The target is cysteine dioxygenase type I from Desulfococcus, possibly a single domain of the protein. Its site is an arginine-rich surface formed mainly by loops and a helix near the C terminus, and the binder is a 90-residue minibinder. All structures and binding effects described here are computational estimates that only experiments could confirm.

Target sequence: MAYSERSLHDRLMVYCRRWSEEIDGLTEEVTRIAYFQTALPRLLLDRPLVRTLLEEIRAGRPYPDTRKAGFFENEILLYLDARGRYSLRVYFHGGGEYTVIHDHNGWGVSGVPSGSLGVVRYRLVESDIQARDDGRGGRPEYARIEMIDHRIHSAGEVTVTRPLASGIHQTGNPGSDPNMMITVYGRPVRRLYIQEYDPATRQIYRRYPPRILKRRLAAEVLNALR

Starting binder sequence: MISKKELKRLLAEFLAKHLPEMAGEDLNDPIIAAEVLKLILDPDYDEFADEEYREETAKDAKAFAEFMAKHGVPGEAAGNLEYYRKVLES

The two are predicted to dock like this:
Amino acid sequence: MAYSERSLHDRLMVYCRRWSEEIDGLTEEVTRIAYFQTALPRLLLDRPLVRTLLEEIRAGRPYPDTRKAGFFENEILLYLDARGRYSLRVYFHGGGEYTVIHDHNGWGVSGVPSGSLGVVRYRLVESDIQARDDGRGGRPEYARIEMIDHRIHSAGEVTVTRPLASGIHQTGNPGSDPNMMITVYGRPVRRLYIQEYDPATRQIYRRYPPRILKRRLAAEVLNALR
Amino acid sequence: MISKKELKRLLAEFLAKHLPEMAGEDLNDPIIAAEVLKLILDPDYDEFADEEYREETAKDAKAFAEFMAKHGVPGEAAGNLEYYRKVLES
Repeated sequence: MAYSERSLHDRLMVYCRRWSEEIDGLTEEVTRIAYFQTALPRLLLDRPLVRTLLEEIRAGRPYPDTRKAGFFENEILLYLDARGRYSLRVYFHGGGEYTVIHDHNGWGVSGVPSGSLGVVRYRLVESDIQARDDGRGGRPEYARIEMIDHRIHSAGEVTVTRPLASGIHQTGNPGSDPNMMITVYGRPVRRLYIQEYDPATRQIYRRYPPRILKRRLAAEVLNALR
Repeated sequence: MISKKELKRLLAEFLAKHLPEMAGEDLNDPIIAAEVLKLILDPDYDEFADEEYREETAKDAKAFAEFMAKHGVPGEAAGNLEYYRKVLES
């Protein structure tokens, strides 16, 4: 079976190169987000591209890998802007599957080409950092969050995520059939982890990329050896 | 050479003042501390970095080196990842 890898790459690159050109004149974060709120739906509604993308993923075709792997194992990186202003990623959710509650290091614009996208948003109400007076400030041990809403987005619609505490959320799939979320992410802040929140226990967890986690575990095992 | 305890304290102070988004990093873990230092000092830490990212990193690296030099790190070593690697491994 012969398949032209250049054909999908060329079609995807037409979108991404155009996006990169259009945002050259948009230096503010808010205007870039607004641009992608109109631009990403065009990709979501490009049925031939979406079908070809899914067929290539099913066939096991490799996509660019970064040495700083993402925070979630269901992620595939499709494109990185040469100037680091955004990346294009996809995520798969099984029927009824939602992520843990987490924040982000950058802004995001997300949607699905089929089915629906569920988003639960949360507000940070209280954190441990404000209760400390011992000079250790800037490291919250736990936090209280409250649900803002649970929105369902139809195919082709997009939702916006803000970085850090303004973007505490879950994304997922309220339907019964698997979905593929397509996301444009902006330039991340220089934080090594994302925060996971457990509202039942008020505990915060740091999720590190698997690369860093494995190094930490190896060091712990090494310390346990005699 | 400064101690691991002193490096941890100084790094936490620097992050709180200059890189507050990193103030929650677990600096008691030497792997995390090493990654934090790379992120501050290595302009190519993010393999997809552009000139703007590198310029921001260079400003932070300079500020960090100046801060550490004021707190007992030799000036010629204050911007050098190898110096801090040795401290963390001591």

In the starting model, the binder's second helix lies against target Arg211, Ile212, Arg215 and Arg216, while its loops and third helix meet the target loop from Arg187 to Tyr193. Each mutant is built on and compared with the parent sequence, meaning the best design up to that point. Changes always refer to the binder.

## Mutant 1

The predicted effect of combining p.Ile32Lys, p.Lys38Arg, p.Glu47Ala and p.Phe48His is weaker binding. The mutant cannot be placed reliably on the target, so only the old contacts are informative. Ile32, in the second helix, rests against target Tyr208 and Arg216, where a lysine could be repelled. Position 38 stays positive beside target Arg215. In the following loop, Glu47 hydrogen-bonds to the backbone of target Arg67 and Phe48 touches target Leu80. No single change can be blamed.

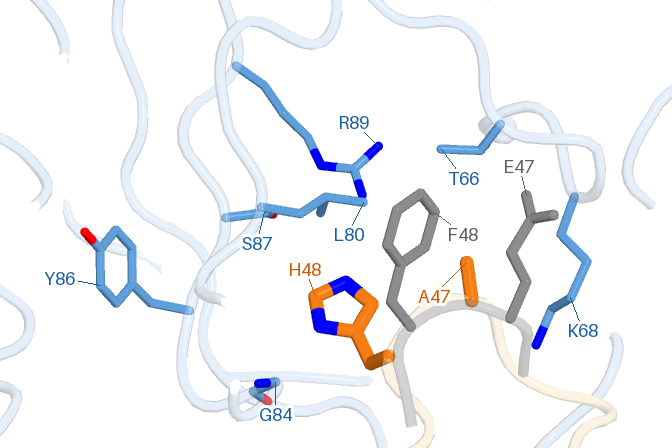
Changes p.Phe48His and p.Glu47Ala, laid onto the earlier pose near target Lys68, Leu80 and Tyr86, with old side chains gray, new ones orange and target residues blue. Only one of the repeated predictions is pictured each time, with dashes for its possible hydrogen bonds; some don't hold up in repeat predictions, and the text doesn't count them.

## Mutant 2

In simulations of the complex, the p.Ile32Trp mutant is predicted to bind less favorably than the parent sequence. Its position on the target is uncertain. Tryptophan preserves the hydrophobic character of Ile32, so the inference is that its large ring system fits poorly beside target Tyr208 and Arg216.

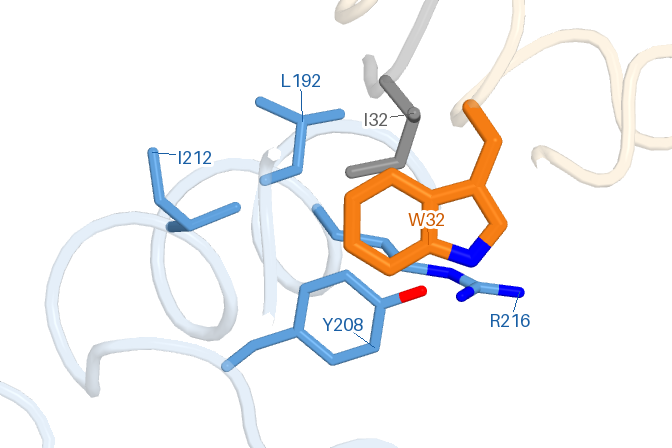
Change p.Ile32Trp with target Leu192, Tyr208, Ile212 and Arg216.

## Mutant 3

The p.Asp46Tyr mutant shows improved predicted binding and becomes the parent sequence. In this binder loop, Asp46 only grazes target Lys68, and Tyr46 makes similarly light contact with target Val189 and Arg190. The neighboring binder Tyr45 gives up packing on target Leu192 and gains a hydrogen bond to target Arg211. A local adjustment of the loop may contribute, since the new ring's own contacts explain little.

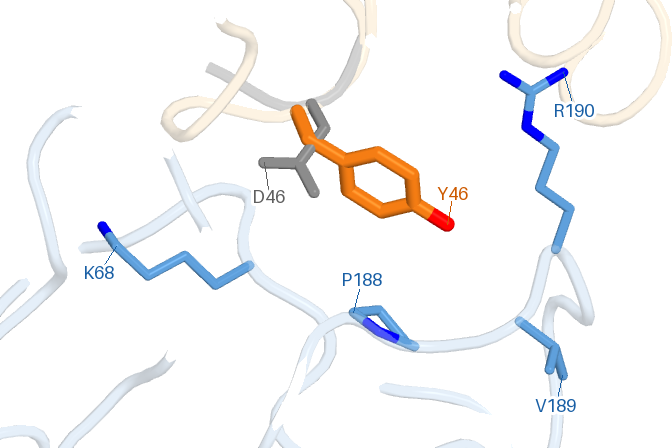
Change p.Asp46Tyr with target Lys68, Pro188, Val189 and Arg190.

## Mutant 4

Together, p.Glu25Ile and p.Thr57Ile are expected to strengthen binding, and both are carried forward. Loop residue Glu25 hydrogen-bonds to the backbone of target Leu192 and packs against that residue and Tyr193, whereas Ile25 retains only the Tyr193 contact. In the third helix, Ile57 replaces a hydrogen bond to target Arg190 with packing, plausibly along the arginine's aliphatic stem. Nearby, binder Met22 moves from target Arg190 to Arg191 and Leu192, and binder Glu21 gains a backbone hydrogen bond to target Tyr193. This comparison does not separate the two changes.

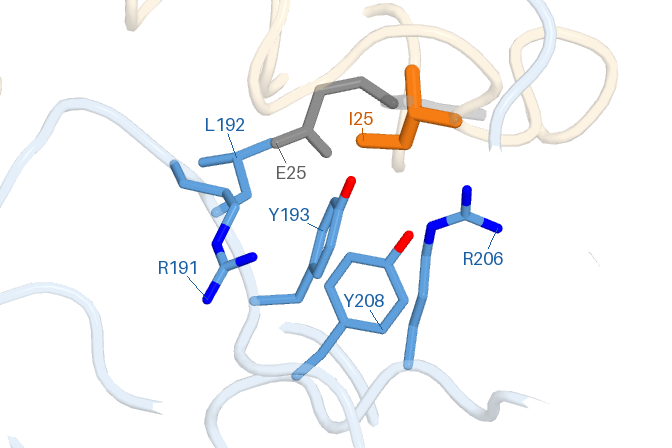
Change p.Glu25Ile with target Arg191, Leu192, Tyr193 and Tyr208.

## Mutant 5

The p.Ile25Glu revertant is computed to bind less favorably than the parent sequence. Glu25 recovers its hydrogen bond to the backbone of target Leu192, but binder Met22 slips back to target Arg190 and binder Glu21 loses its bond to target Tyr193. Isoleucine is therefore favored in this background, perhaps because it lets Met22 settle against target Arg191 and Leu192.

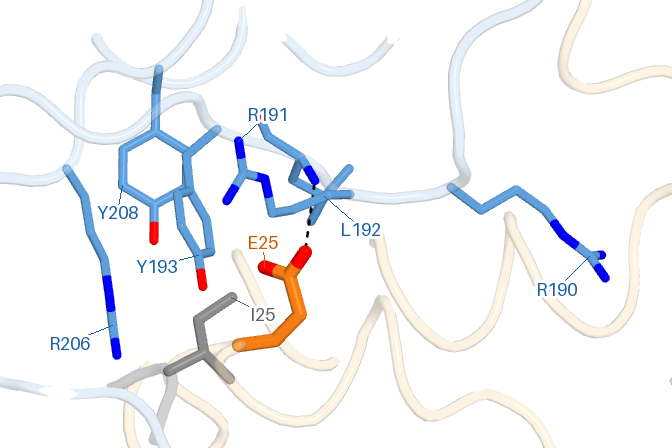
Change p.Ile25Glu with target Arg190, Arg191, Leu192 and Tyr193.

## Mutant 6

The mutant carrying p.Met22Tyr and p.Asp50Glu shows greatly reduced predicted binding. No dependable arrangement of the complex emerges. A rigid tyrosine ring may not follow the flexible Met22 against target Arg191 and Leu192. Loop residue Asp50 touches target Arg83 and forms a salt bridge with Arg187, a geometry that the longer glutamate could disturb. Either change may be responsible.

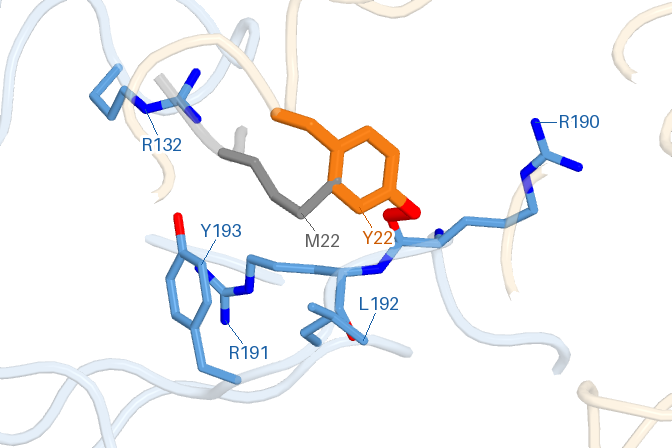
Change p.Met22Tyr with target Arg190, Arg191, Leu192 and Tyr193.

## Mutant 7

The expected effect of p.Ala49Glu is stronger binding, and the change joins the parent sequence. Loop residue Ala49 has no persistent partner, whereas Glu49 packs against target Ala82 and forms a backbone-to-backbone hydrogen bond with it. Binder Glu47 gains a salt bridge to target Lys68, Phe48 shifts from target Pro188 to Arg83, and Tyr46 settles on Pro188. Because the new hydrogen bond does not involve the carboxylate, the benefit probably reflects a reseated loop, perhaps helped by added negative charge near a basic surface.

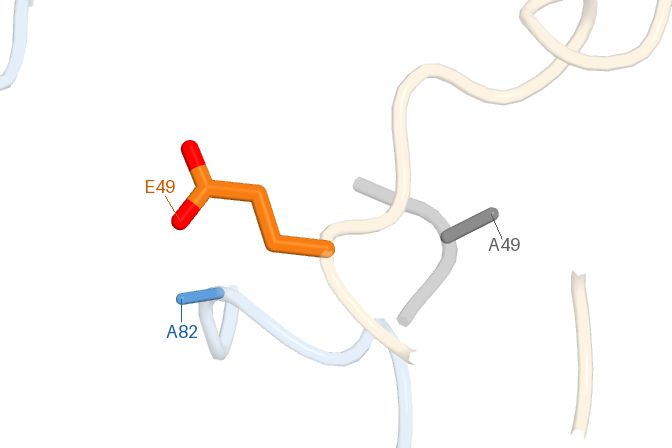
Change p.Ala49Glu beside target Ala82, with the old binder laid onto the new pose.

## Mutant 8

In simulations, the mutant with p.Met22Trp, p.Asp26Phe, p.Leu27Tyr and p.Asp44Trp is predicted to bind far less favorably than the parent sequence. Its placement is unresolved. Of the four original loop residues, only Met22 packs firmly, against target Arg191 and Leu192. Asp26 and Leu27 merely brush the region of target Asp133, and Asp44 has no lasting contact. Added aromatic bulk and the loss of two negative charges are both plausible causes.

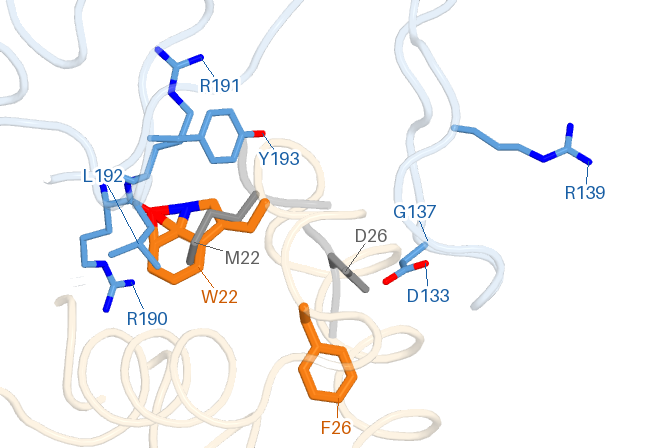
Changes p.Met22Trp and p.Asp26Phe with target Asp133, Gly137, Arg191 and Leu192.

## Mutant 9

The mutant combining p.Asp29Gln and p.Ile32Trp shows sharply reduced computed binding. Asp29, just before the second helix, forms a salt bridge with target Arg216, while the neutral Gln29 finds no stable partner. Trp32 keeps target Tyr208 but exchanges Arg216 for Leu213, and binder Glu35 loses its salt bridge to target Arg211. The drop exceeds that of p.Ile32Trp alone, which suggests a role for the Asp29 charge, although the parent sequence has changed in between.

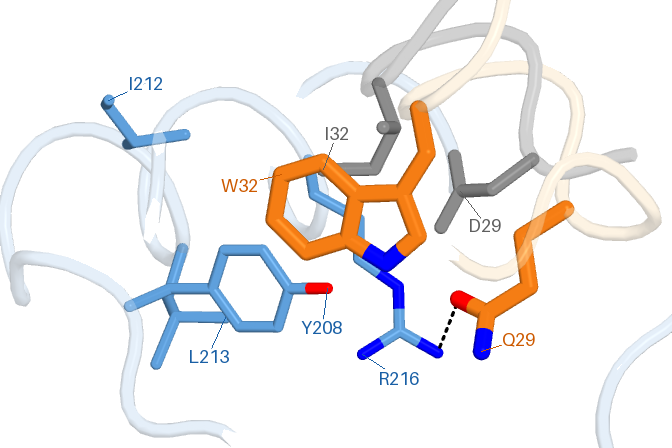
Changes p.Ile32Trp and p.Asp29Gln with target Tyr208, Ile212, Leu213 and Arg216.

## Mutant 10

With p.Met22Phe, p.Asp26Thr, p.Asp29Gln and p.Leu39Asp, binding is expected to become much weaker. The modelling yields no trustworthy complex. Besides altering Met22 and the peripheral Asp26, the changes remove the charge that pairs with target Arg216. They also replace Leu39, a second-helix residue that packs on target Arg190 and Leu192, with a short carboxylate presumably ill suited to nonpolar packing. The individual contributions remain unknown.

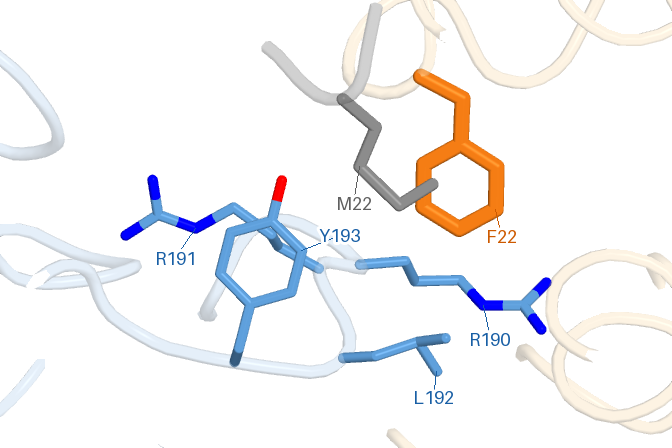
Change p.Met22Phe with target Arg190, Arg191, Leu192 and Tyr193.

## Mutant 11

The mutant bearing p.Ala12Leu and p.Glu47Pro is computed to bind much less favorably than the parent sequence. In the first helix, Ala12 touches target Asp133, a contact that Leu12 does not maintain. Pro47 trades the salt bridge with target Lys68 for packing on Leu80. More distant contacts also disappear, including those of binder Met22 with target Leu192 and of the binder Leu39 backbone with target Arg190. The larger leucine or the constrained proline backbone may be displacing the binder.

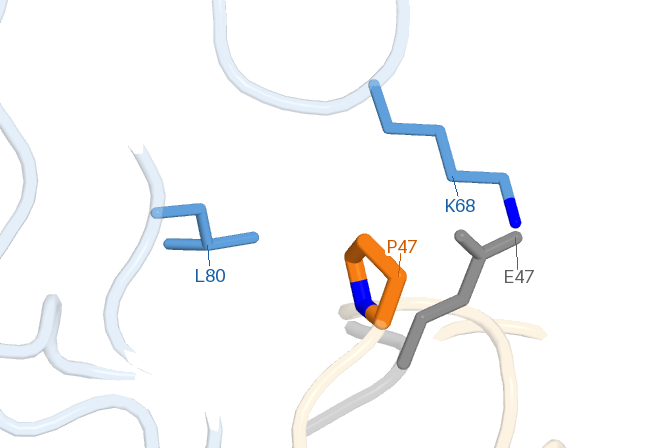
Change p.Glu47Pro with target Lys68 and Leu80.

## Mutant 12

The p.Met22Ala mutant shows a large reduction in predicted binding. Alanine abandons the methionine's packing against target Arg191 and Leu192 and only skims Arg190. Binder Glu21 loses its backbone hydrogen bond to target Tyr193, although binder Ala23 gains one, and the salt bridge from binder Glu47 to target Lys68 breaks. In this background, which includes Ile25, the methionine appears to hold its loop in place.

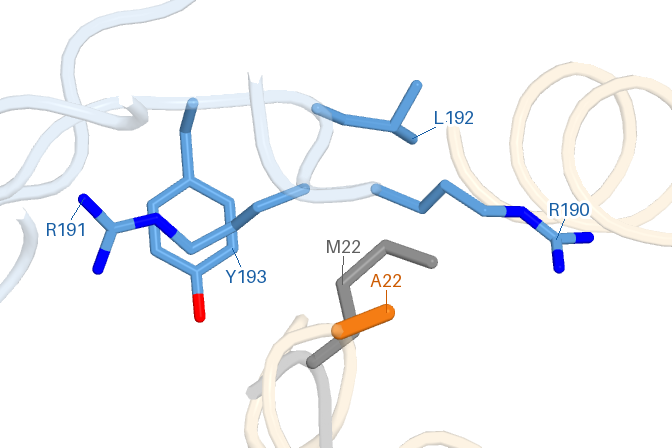
Change p.Met22Ala with target Arg190, Arg191, Leu192 and Tyr193.

## Mutant 13

The predicted effect of p.Leu19Tyr is that binding weakens. Loop residue Leu19 lies against target Arg190, and tyrosine keeps that contact while adding a hydrogen bond to it. Elsewhere, binder Glu21 gains packing on target Arg191 and binder Glu49 loses packing on target Ala82. These contacts do not clearly account for the outcome.

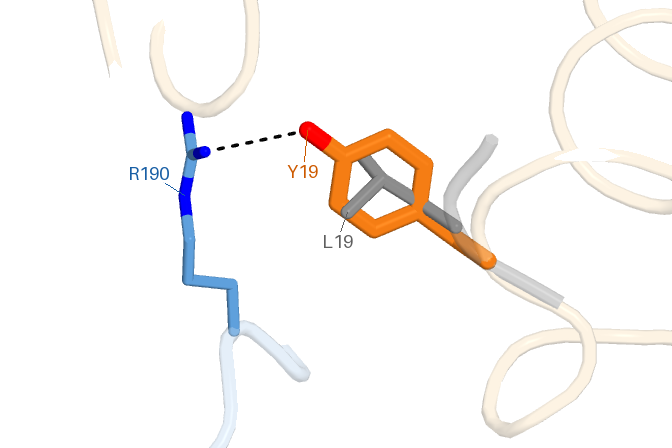
Change p.Leu19Tyr with target Arg190.

## Mutant 14

In the modelled complex, the p.Ile31Trp mutant is expected to bind less favorably than the parent sequence. Ile31, in the second helix, packs against target Arg215 and Arg216, and tryptophan extends this contact to Ala219. However, binder Asp29 and Ile32 both stop packing on target Arg216. The larger side chain seems to gain its reach at the expense of its neighbors.

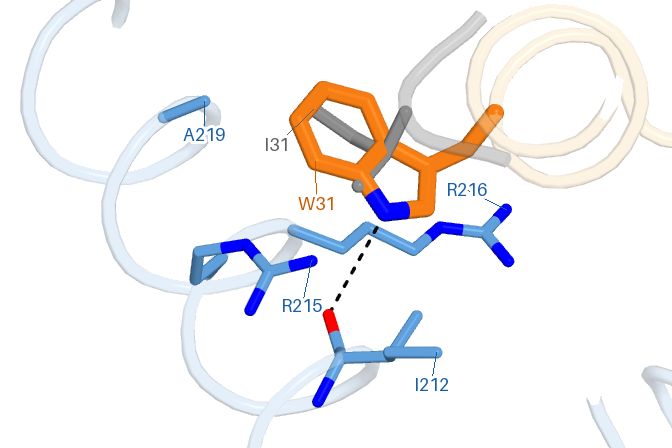
Change p.Ile31Trp with target Ile212, Arg215, Arg216 and Ala219.

## Mutant 15

The mutant with p.Ile32Val and p.Asp50Trp shows reduced computed binding. The shorter Val32 still touches target Tyr208 but no longer reaches Arg216. Trp50 spreads over a broad patch including target Leu80, Tyr86, Arg187 and Pro188, but cannot form the Asp50 salt bridge to Arg187, which now pairs with binder Glu52. Binder Tyr46 and Phe48 lose packing on target Pro188 and Arg83, respectively. The new surface evidently does not offset the losses, which cannot be assigned to one change.

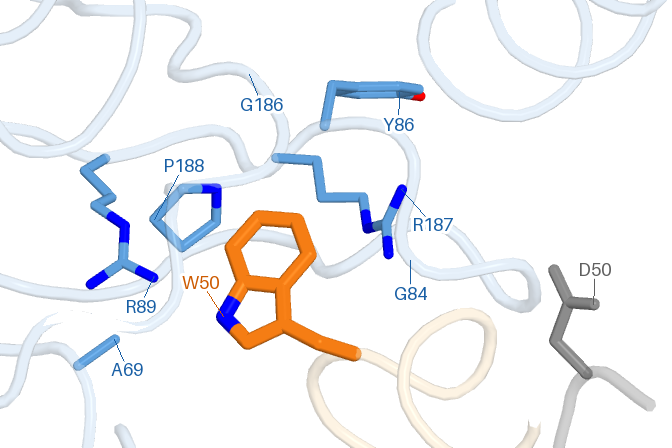
Change p.Asp50Trp with target Gly84, Tyr86, Arg187 and Pro188, the old binder being laid onto the new pose.

## Mutant 16

The predicted joint effect of p.Met22Ala, p.Ile25Glu, p.Ala34Pro and p.Glu47Asp is stronger binding, and all four are retained. Ala22 gives up target Arg191 and Leu192 and just grazes Arg190, while Glu25 again packs on target Leu192 and hydrogen-bonds to its backbone. Position 34, in the second helix, has no steady contact before or after, and Asp47 loses the salt bridge to target Lys68. Binder Glu21 and Ile31 gain packing on target Val189 and Ala219, respectively.

The first two changes are each unfavorable alone, so their effects depend on context. Glu25 may take over the hold on target Leu192 that Met22 provides beside Ile25. Pro34 or Asp47 could also contribute, and the contacts do not settle the matter.

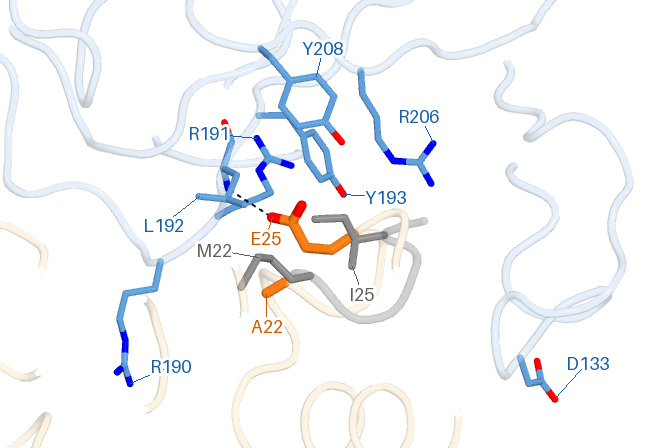
Changes p.Ile25Glu and p.Met22Ala with target Arg190, Arg191, Leu192 and Tyr193.

## Final design and preferences of the target

Mutant 16 is the best design overall, with a confidently modelled interface and much better predicted binding than the starting binder. It carries p.Met22Ala, p.Ala34Pro, p.Asp46Tyr, p.Glu47Asp, p.Ala49Glu and p.Thr57Ile, with position 25 restored to glutamate.

Final binder sequence: MISKKELKRLLAEFLAKHLPEAAGEDLNDPIIAPEVLKLILDPDYYDFEDEEYREEIAKDAKAFAEFMAKHGVPGEAAGNLEYYRKVLES

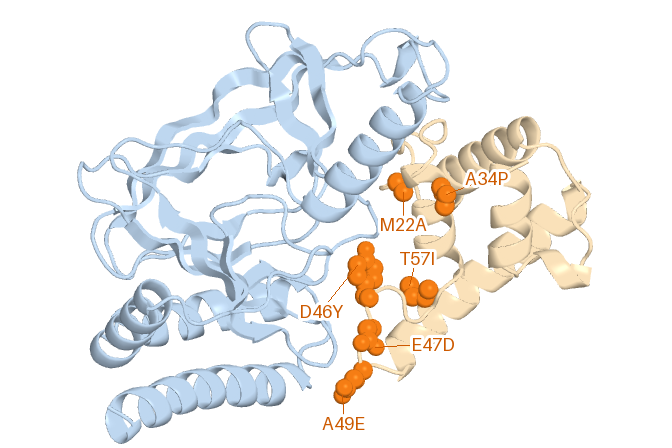
The final complex, with the target pale blue, the binder pale orange and side chains that differ from the start shown as orange spheres.

The predictions favor a binder that meets this target's arginines with carboxylates and with medium-sized aliphatic side chains. Binder Asp29 pairs with target Arg216, Glu35 with Arg211 and Arg215, Asp50 with Arg187, and Asp60 with Arg190, although none is tested in isolation. Binder Ile31 and Ile32 suit the target helix and Tyr208, while Leu19, Leu39 and Ile57 pack around target Arg190. In the binder's central loop, tyrosine is preferred to aspartate at 46 and glutamate to alanine at 49. Positions 22 and 25 are best chosen together, since the favored designs reach target Leu192 through either Met22 or Glu25.

The predictions disfavor tryptophan at binder positions 31 and 32 and tyrosine at 19. Aromatic residues at 22 and loss of the charge at 29 or 50 also warrant caution, though that evidence comes only from combined changes. On this surface, an extra hydrogen bond or a broader contact does not by itself improve predicted binding, particularly when neighboring residues lose their packing.